Nanobody variants against a DUF4258 domain-containing protein

The target was a DUF4258 domain-containing protein from Gammaproteobacteria.

Target sequence: MSDNKLEGIDEFPLTSASAKKLINELASNHTARVYISSHARERMEQRGVTRMQVFQVLSNKHSRITEAPHQTPRGDWKCNLQGMAAGEIVEVVVSLKRHENDPSAFVVTVIVK

Starting nanobody sequence: QVQLVESGGGLVQPGGSLRLSCAASGRLFYDYPINWVRQPPGKGLEWVSGIHQEYDAETYADSVEGRFTIIRDNDKKMVYLQMTSLKTEDTAVYYCAKGGPYTGNSGLTYEGQGTQVTVSS

This is the structural model for those sequences.
């Protein structure tokens, strides 16, 4: 019903499976919580990757985790998700953050394979 | 006390451009994502765009992506919404709102009266 909190999220730090589930849920049902960094926008422009393609990768349950969730030196939790979007293989580097129980995803960069 | 004050609305023709301003006072500007929401005539609030202070990261509603650009100016403590290719369905009162530290529109808080944008020939 009225549902500002995500269901099915167990914990931080995340496993590959739970990280993907979180990313899929955010990109599918909570798009305001999916941010695209200035660096990622520059890369998307350079490589001809659209926001729609990025969200196709993030929201597709069949996309593959290519780098498991791990904590960066900055303290962010980072993973990579790869999938097919509009005929291209796109890898999306995601930083995951949680304030209390309100997680967000930050697209750090994109890579065209 | 922290306040968000909107300005820059007006009457424009379809296809036109307009830039809205959000003045944020106090530490609100640095500590929270800032968002634009709008209320079309006779409808509820609709989230438009947000900008997060980390990474200067942006997020947009599908209906405005590619036409609107959210901009953060740290020196002036301002957030702008640059609107182009305006359509009649963009007619609304626009509010600027703070989000939670890591989340977008779930928990948005706004304090201003909003600024009216009317897109009509």
């Amino acid at each position: 019903m009225s549902d500002n909190k995500l269901e099915g999220i167990d914990e931080f730090p995340l496993t590959s499976a739970s990280a993907k589930k979180l990313i899929n849920e955010l990109a599918s049902n909570h798009t305001a919580r999916v941010y695209i960094s200035s660096h990622a926008r520059e890369r998307m422009e350079q490589r001809g990757v659209t926001r729609m393609q990025v969200f196709q990768v993030l929201s597709n349950k069949h996309s593959r985790i290519t780098e498991a969730p791990h904590q960066t030196p900055r303290g962010d939790w980072k993973c990579n998700l790869q999938g097919m979007a509009a005929g291209e293989i796109v890898e999306v580097v995601v930083s995951l953050k949680r304030h209390e129980n309100d997680p967000s995803a930050f697209v750090v960069t994109v890579i065209v394979k | 006390q922290v306040q968000l004050v909107e300005s820059g609305g007006g009457l424009v023709q379809p296809g036109g451009s307009l830039r809205l301003s959000c003045a944020a006072s106090g530490r609100l500007f640095y500590d929270y994502p800032i968002n634009w929401v709008r209320q079309p005539p006779g409808k509820g609030l609709e989230w438009v765009s947000g900008i997060h202070q980390e990474y200067d990261a942006e997020t947009y509603a599908d209906s405005v992506e590619g036409r609107f650009t959210i901009i953060r100016d740290n020196d002036k403590k301002m957030v702008y919404l640059q609107m182009t290719s305006l359509k009649t369905e963009d007619t609304a009162v626009y509010y600027c709102a703070k989000g939670g530290p890591y989340t977008g529109n779930s928990g948005l808080t706004y304090e201003g009266q909003g600024t009216q944008v009317t897109v009509s020939s």

All structures and binding effects described here were computed, not measured.

The first mutant took T to F at position 59 and G to I at position 104, numbering sequentially along the chain, and was predicted to bind far less readily than the start. Binder T59 had hydrogen-bonded to the backbone of target T31 and V34, while the backbone of binder G104 bonded to target Y35. Phenylalanine has no hydroxyl to replace threonine's, though without a reliable pose its own contacts were unknown.

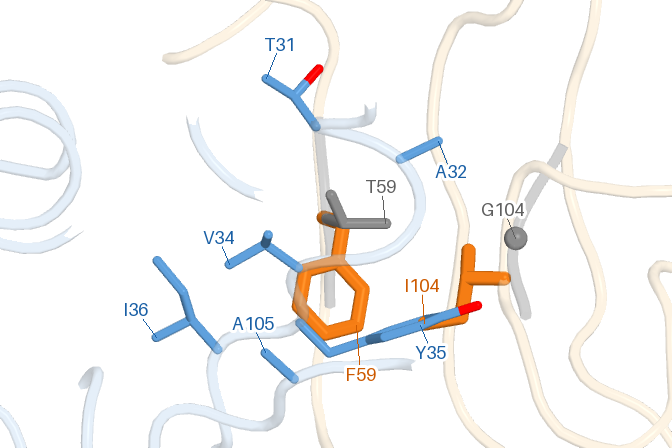
T to F at position 59 and G to I at position 104, overlaid on the earlier pose near target T31, V34 and Y35, with old side chains gray, new ones orange and target residues blue. These views use one predicted model apiece and draw its polar contacts as dashes; the text goes by what most predictions agree on, which may be fewer bonds.

With G to Y at position 50 and G to F at position 104, predicted binding strength was far lower than for the running best, still the start. Binder G50 had only grazed target Y35, the residue that binder G104 also met. The mutant could not be placed with confidence; perhaps the added rings crowded that tyrosine.

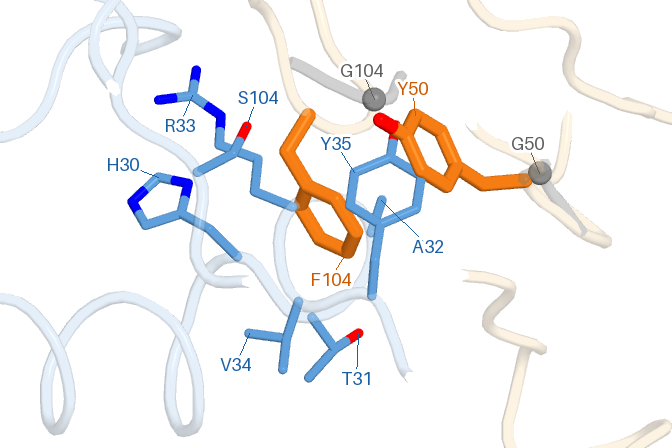
G to Y at position 50 and G to F at position 104, overlaid on the earlier pose near target A32, R33 and Y35.

When the binder took on I to L at position 51, Y to F at position 55 and N to Y at position 105, its modelled engagement was impaired. Binder Y55 had rested against target S37, R74 and F106 and hydrogen-bonded to R74, a bond the phenylalanine side chain cannot make. But binder I51 had brushed target Y35 and binder N105 had touched target A32, and with the new pose uncertain, no single edit could be blamed.

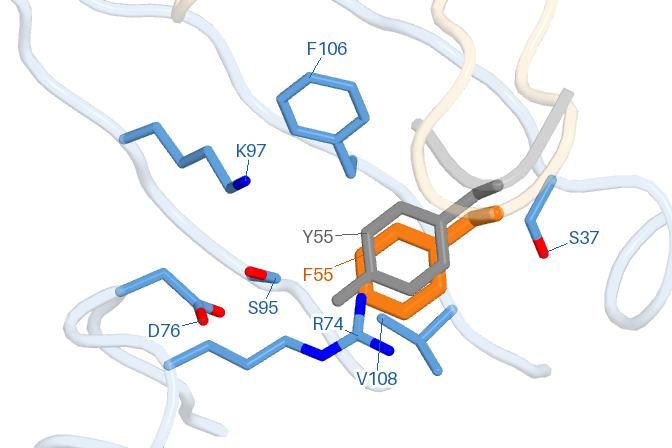
Y to F at position 55, with target S37, R74 and F106.

The predicted interaction suffered badly with D to G at position 56 and G to N at position 104. Both original residues had bonded through their backbones, binder D56 to target R41 and binder G104 to target Y35. Such bonds can survive a change of side chain, so altered loop conformation was a possible cause, but there was no dependable pose to check.

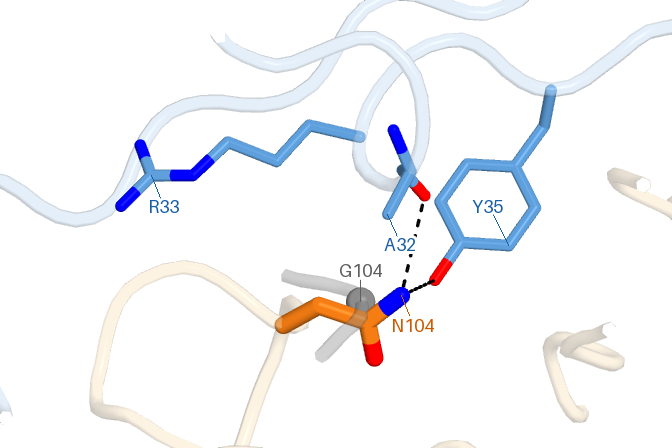
G to N at position 104, with target A32, R33 and Y35.

G to Q at position 50 with Y to F at position 55 made for a worse predicted binder. This again removed the hydroxyl of binder Y55 near target R74, and it added a polar side chain close to target Y35. Either might have mattered, and the complex was too uncertain to separate them.

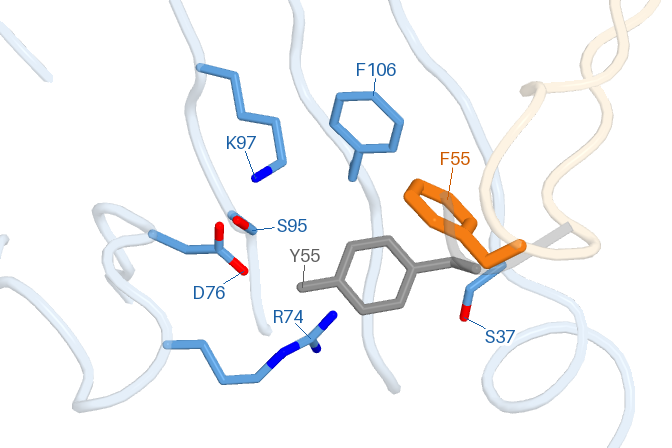
Y to F at position 55, overlaid on the earlier pose near target S37, R74 and F106.

Given G to K at position 50 and G to L at position 104, the binder was expected to bind much less readily. Both glycines had lain by target Y35. No convincing pose emerged, but lysine and leucine need room that glycine does not, and a lysine's charge would be costly to bury.

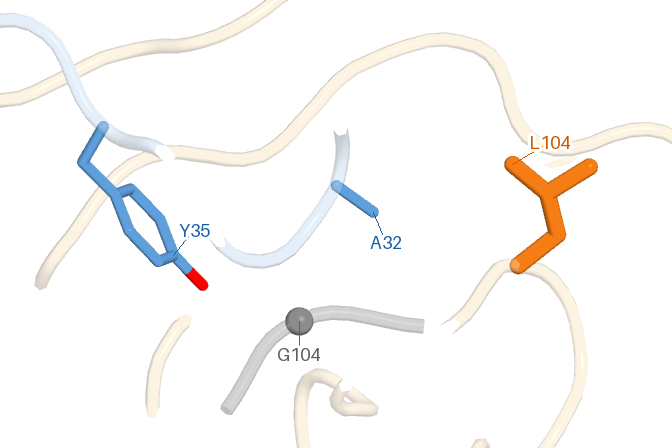
G to L at position 104, overlaid on the earlier pose near target A32 and Y35.

For G to I at position 50 with T to Y at position 103, computed binding strength fell far below the running best. Binder T103 had packed against target D102, and the new contacts could not be established. Binder G104 was untouched here, so keeping that glycine was not enough to accommodate this added bulk elsewhere.

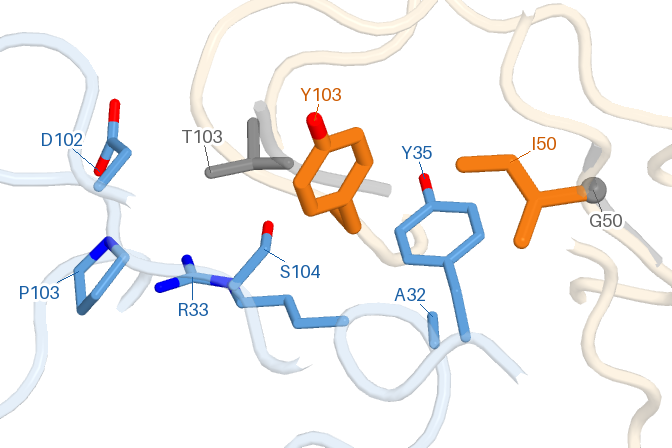
G to I at position 50 and T to Y at position 103, overlaid on the earlier pose near target Y35 and D102.

With T to I at position 59 and G to L at position 104, engagement was predicted to be severely impaired. Isoleucine keeps threonine's branched shape but cannot hydrogen-bond to the backbone of target T31 and V34. That suggested a need for the hydroxyl, although the accompanying leucine and an unreliable pose left the question open.

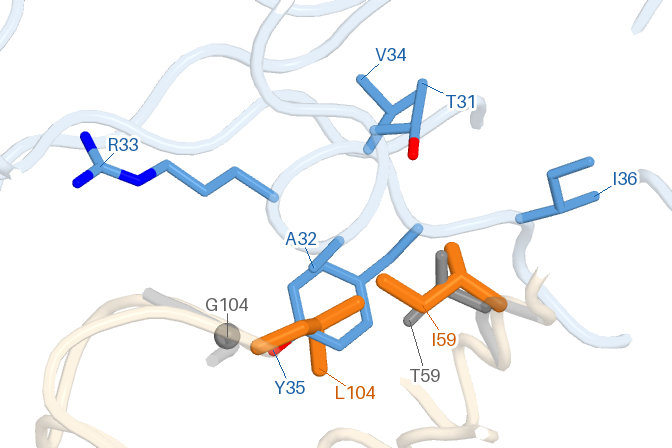
T to I at position 59 and G to L at position 104, overlaid on the earlier pose near target T31, V34 and Y35.

The modelled interaction suffered greatly from E to R at position 54 alone. Binder E54 had formed a salt bridge with target K97, while also lying near the like charge of target D76. Arginine might have suited that aspartate, yet the mutant had no trustworthy pose. The likeliest reading was that attraction to the lysine mattered more, and reversing the charge turned it into repulsion.

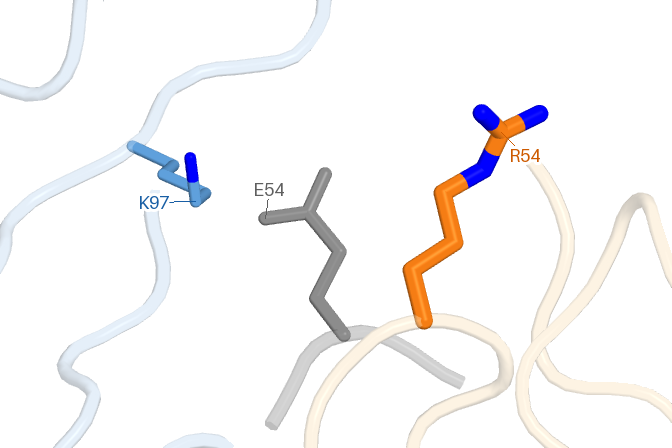
E to R at position 54, overlaid on the earlier pose beside target K97.

T to W at position 59, also on its own, made for a far worse binder in the prediction. Besides bonding to the target backbone, binder T59 had fitted against target A32 and Y35. An indole probably could neither fit that space nor reproduce those bonds. Its placement was unresolved, but this mutant showed that an edit at position 59 was sufficient for a large loss.

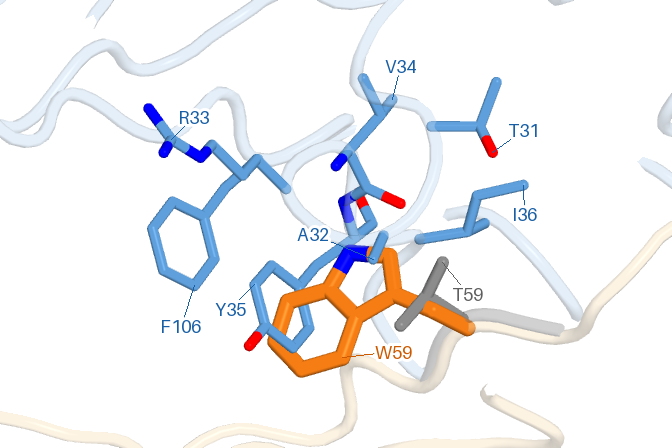
T to W at position 59, overlaid on the earlier pose near target T31, A32, V34 and Y35.

Carrying Y to M at position 102 and G to W at position 104, the binder was predicted to bind less readily. The edits removed the ring of binder Y102, which had leaned on target H99, and put a large one where binder G104 had met target Y35. The pose was again doubtful. The loss was milder than in earlier mutants at position 104, so side-chain size there could not alone explain the ranking.

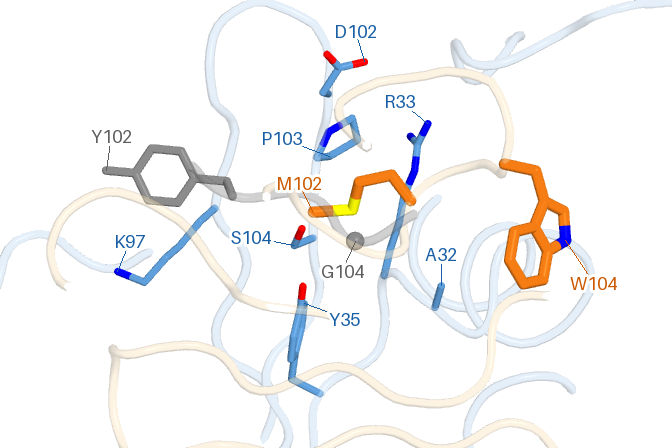
Y to M at position 102 and G to W at position 104, overlaid on the earlier pose near target R33, Y35 and D102.

Combining Y to L at position 55, T to W at position 59 and G to D at position 104 left predicted binding strength far below the running best. No credible complex was obtained. The tryptophan had already caused a large loss alone, so little could be learned about removing the ring beside target F106 or adding a charge beside target Y35.

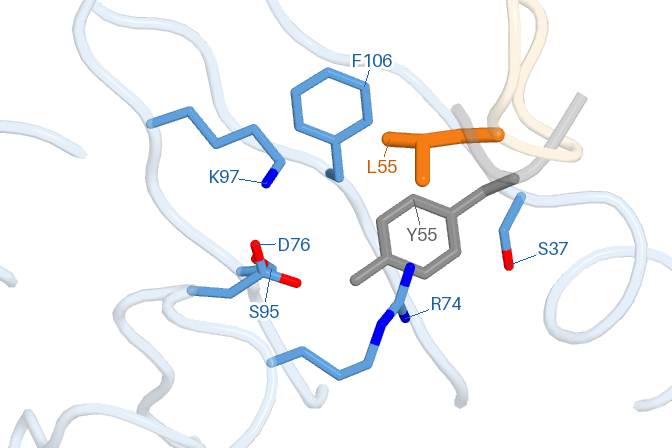
Y to L at position 55, overlaid on the earlier pose near target S37, R74 and F106.

When the binder took on E to T at position 58, its predicted engagement was enhanced, and this mutant replaced the start as the running best. Binder T58 kept the backbone-to-backbone hydrogen bond with target I36 and exchanged glutamate's salt bridge to target R41 for a hydrogen bond. The pose shifted, and binder E65 gained a salt bridge with target R51. Binder Y55 and T103 stopped packing against target R74 and D102, respectively, and binder D56 lost its bond to target R41. Threonine favors an extended backbone, which may have suited pairing with the target strand.

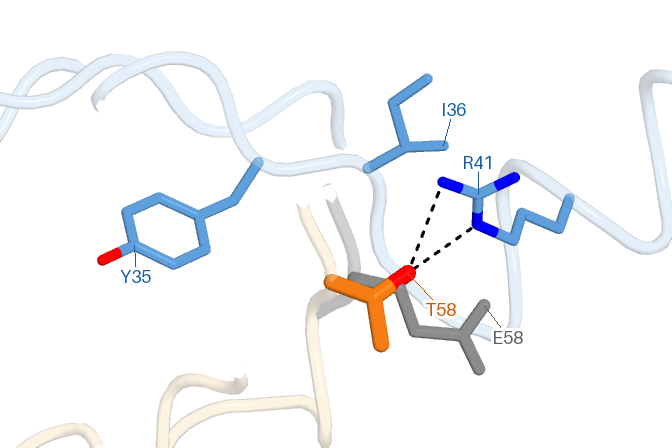
E to T at position 58, with target Y35, I36 and R41.

On that background, the computed interaction benefited from G to A at position 100, T to S at position 103 and N to L at position 105, and all were carried forward. None of these positions had held a steady target contact in the running best. Binder A100 now packed against target R33 and bonded to it through the backbone, while binder S103 and L105 made no lasting contact. The backbones of binder P101 and Y102 also gained bonds to target R33 and H30, respectively. The edits may together have settled the loop into a more suitable shape.

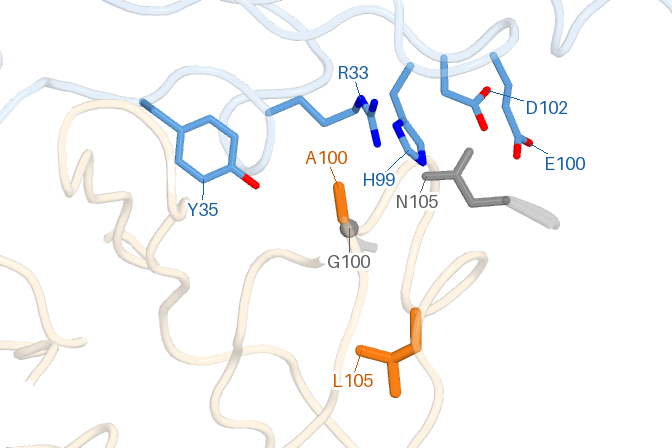
G to A at position 100 and N to L at position 105, with target R33, Y35 and E100.

D to F at position 56 with T to V at position 59 made for a much worse predicted binder. Binder F56 only skimmed target S38, as the aspartate had. Binder V59 packed against target A32, V34 and Y35 but lacked the bonds to the target backbone, and the recently gained bonds from binder P101 and Y102 disappeared too. Since valine is nearly threonine's size, the missing hydroxyl was the likely cause, though the edit was not tested alone.

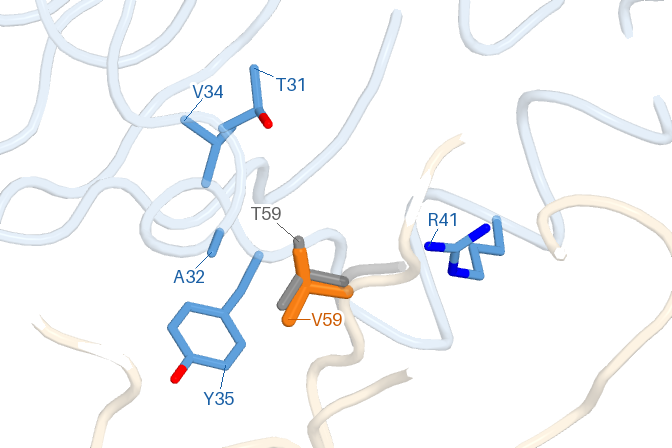
T to V at position 59, with target T31, A32, V34 and Y35.

With G to M at position 50, Y to E at position 55 and T to R at position 58, the binder was expected to bind far less readily than the running best. Arginine would bring a like charge toward target R41, which had bonded to binder T58. Glutamate would give up aromatic packing against target F106, and methionine might crowd target Y35. These remained guesses, since the binder's position was poorly defined.

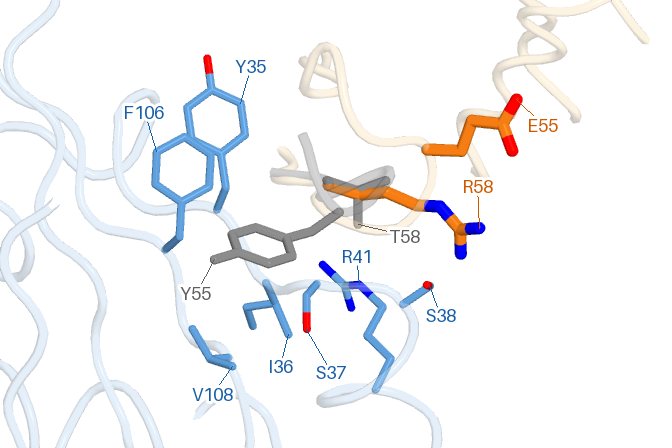
Y to E at position 55 and T to R at position 58, overlaid on the earlier pose near target I36, R41 and F106.

For H to F at position 52 with A to F at position 57, predicted binding strength was far higher than for the running best, and both edits were kept. Binder F52 retained histidine's packing against target Y35 and F106 and also reached target H99. Binder F57 added target I36 to alanine's contacts with target Y35, S37 and F106. Elsewhere, binder Y32 met target E100, binder Y102 packed against target H30 and P103, and binder E54 was no longer close to target D76. The rings probably covered the target's aromatic strand surface more fully, although their separate shares were unknown.

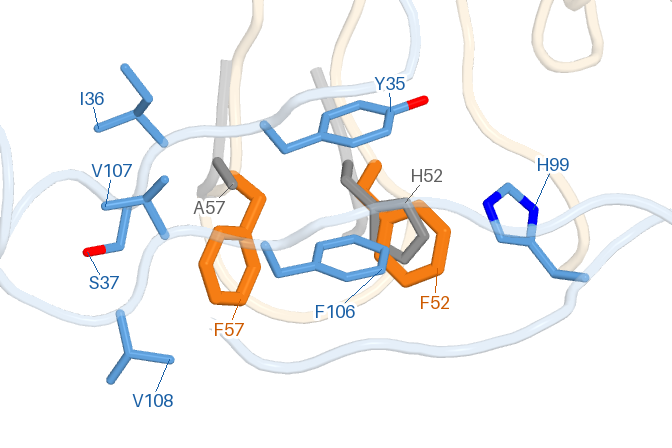
H to F at position 52 and A to F at position 57, with target Y35, I36, H99 and F106.

When that binder took on P to Y at position 33 and Y to N at position 102, its modelled engagement was severely impaired. Binder Y33 packed against target Y35 and H99, which proline had only brushed, and hydrogen-bonded to target S104. However, binder N102 scarcely reached target R33, whereas the tyrosine had lain against target H30, R33, D102 and P103. Binder Y32 also lost its packing with target E100, and binder A100 its bond to target R33. Losing the broad ring at position 102 plausibly outweighed the new contacts, though removing proline may also have disturbed the binder.

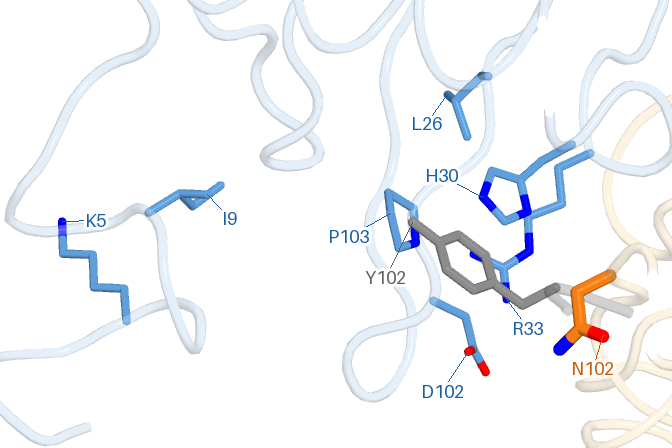
Y to N at position 102, with target H30, R33, D102 and P103.

The best design overall, predicted to bind far better than the start, carried the new residues F52, F57, T58, A100, S103 and L105, and its interface was modelled with confidence.

Final sequence: QVQLVESGGGLVQPGGSLRLSCAASGRLFYDYPINWVRQPPGKGLEWVSGIFQEYDFTTYADSVEGRFTIIRDNDKKMVYLQMTSLKTEDTAVYYCAKGAPYSGLSGLTYEGQGTQVTVSS

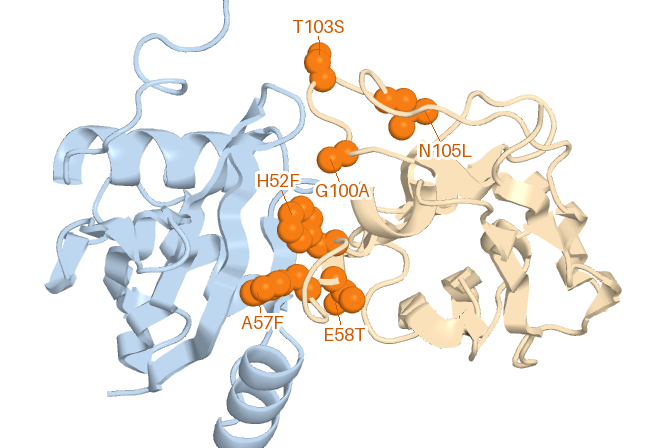
The whole final complex, with the target pale blue, the binder pale orange and side chains that differ from the start as orange spheres.

Taken together, the predictions favored a binder that lay along the target strand from V34 to S37 and covered target Y35 and F106. Phenylalanines at binder positions 52 and 57 supplied that cover as a pair. Threonine was preferred to glutamate at binder position 58, beside target I36 and R41, and binder position 59 appeared to need threonine's small size and hydroxyl for bonding to the target backbone. Around this core, acidic side chains met basic ones: binder E54 paired with target R74 and K97, binder D62 with target R51, and binder E65 with target R41 and R51. The favored binder loop carried A100, S103 and L105 together and presented the ring of Y102 to target H30, R33 and P103.

The predictions argued most directly against arginine at binder position 54 and tryptophan at 59. They also disfavored every mutant that replaced binder G50, G104, Y55 or Y102, although those edits always came with others, and Y55 was not among the final contacts. On that evidence, they favored keeping the glycines and tyrosines, and adding bulk near target Y35 from binder positions 52 and 57.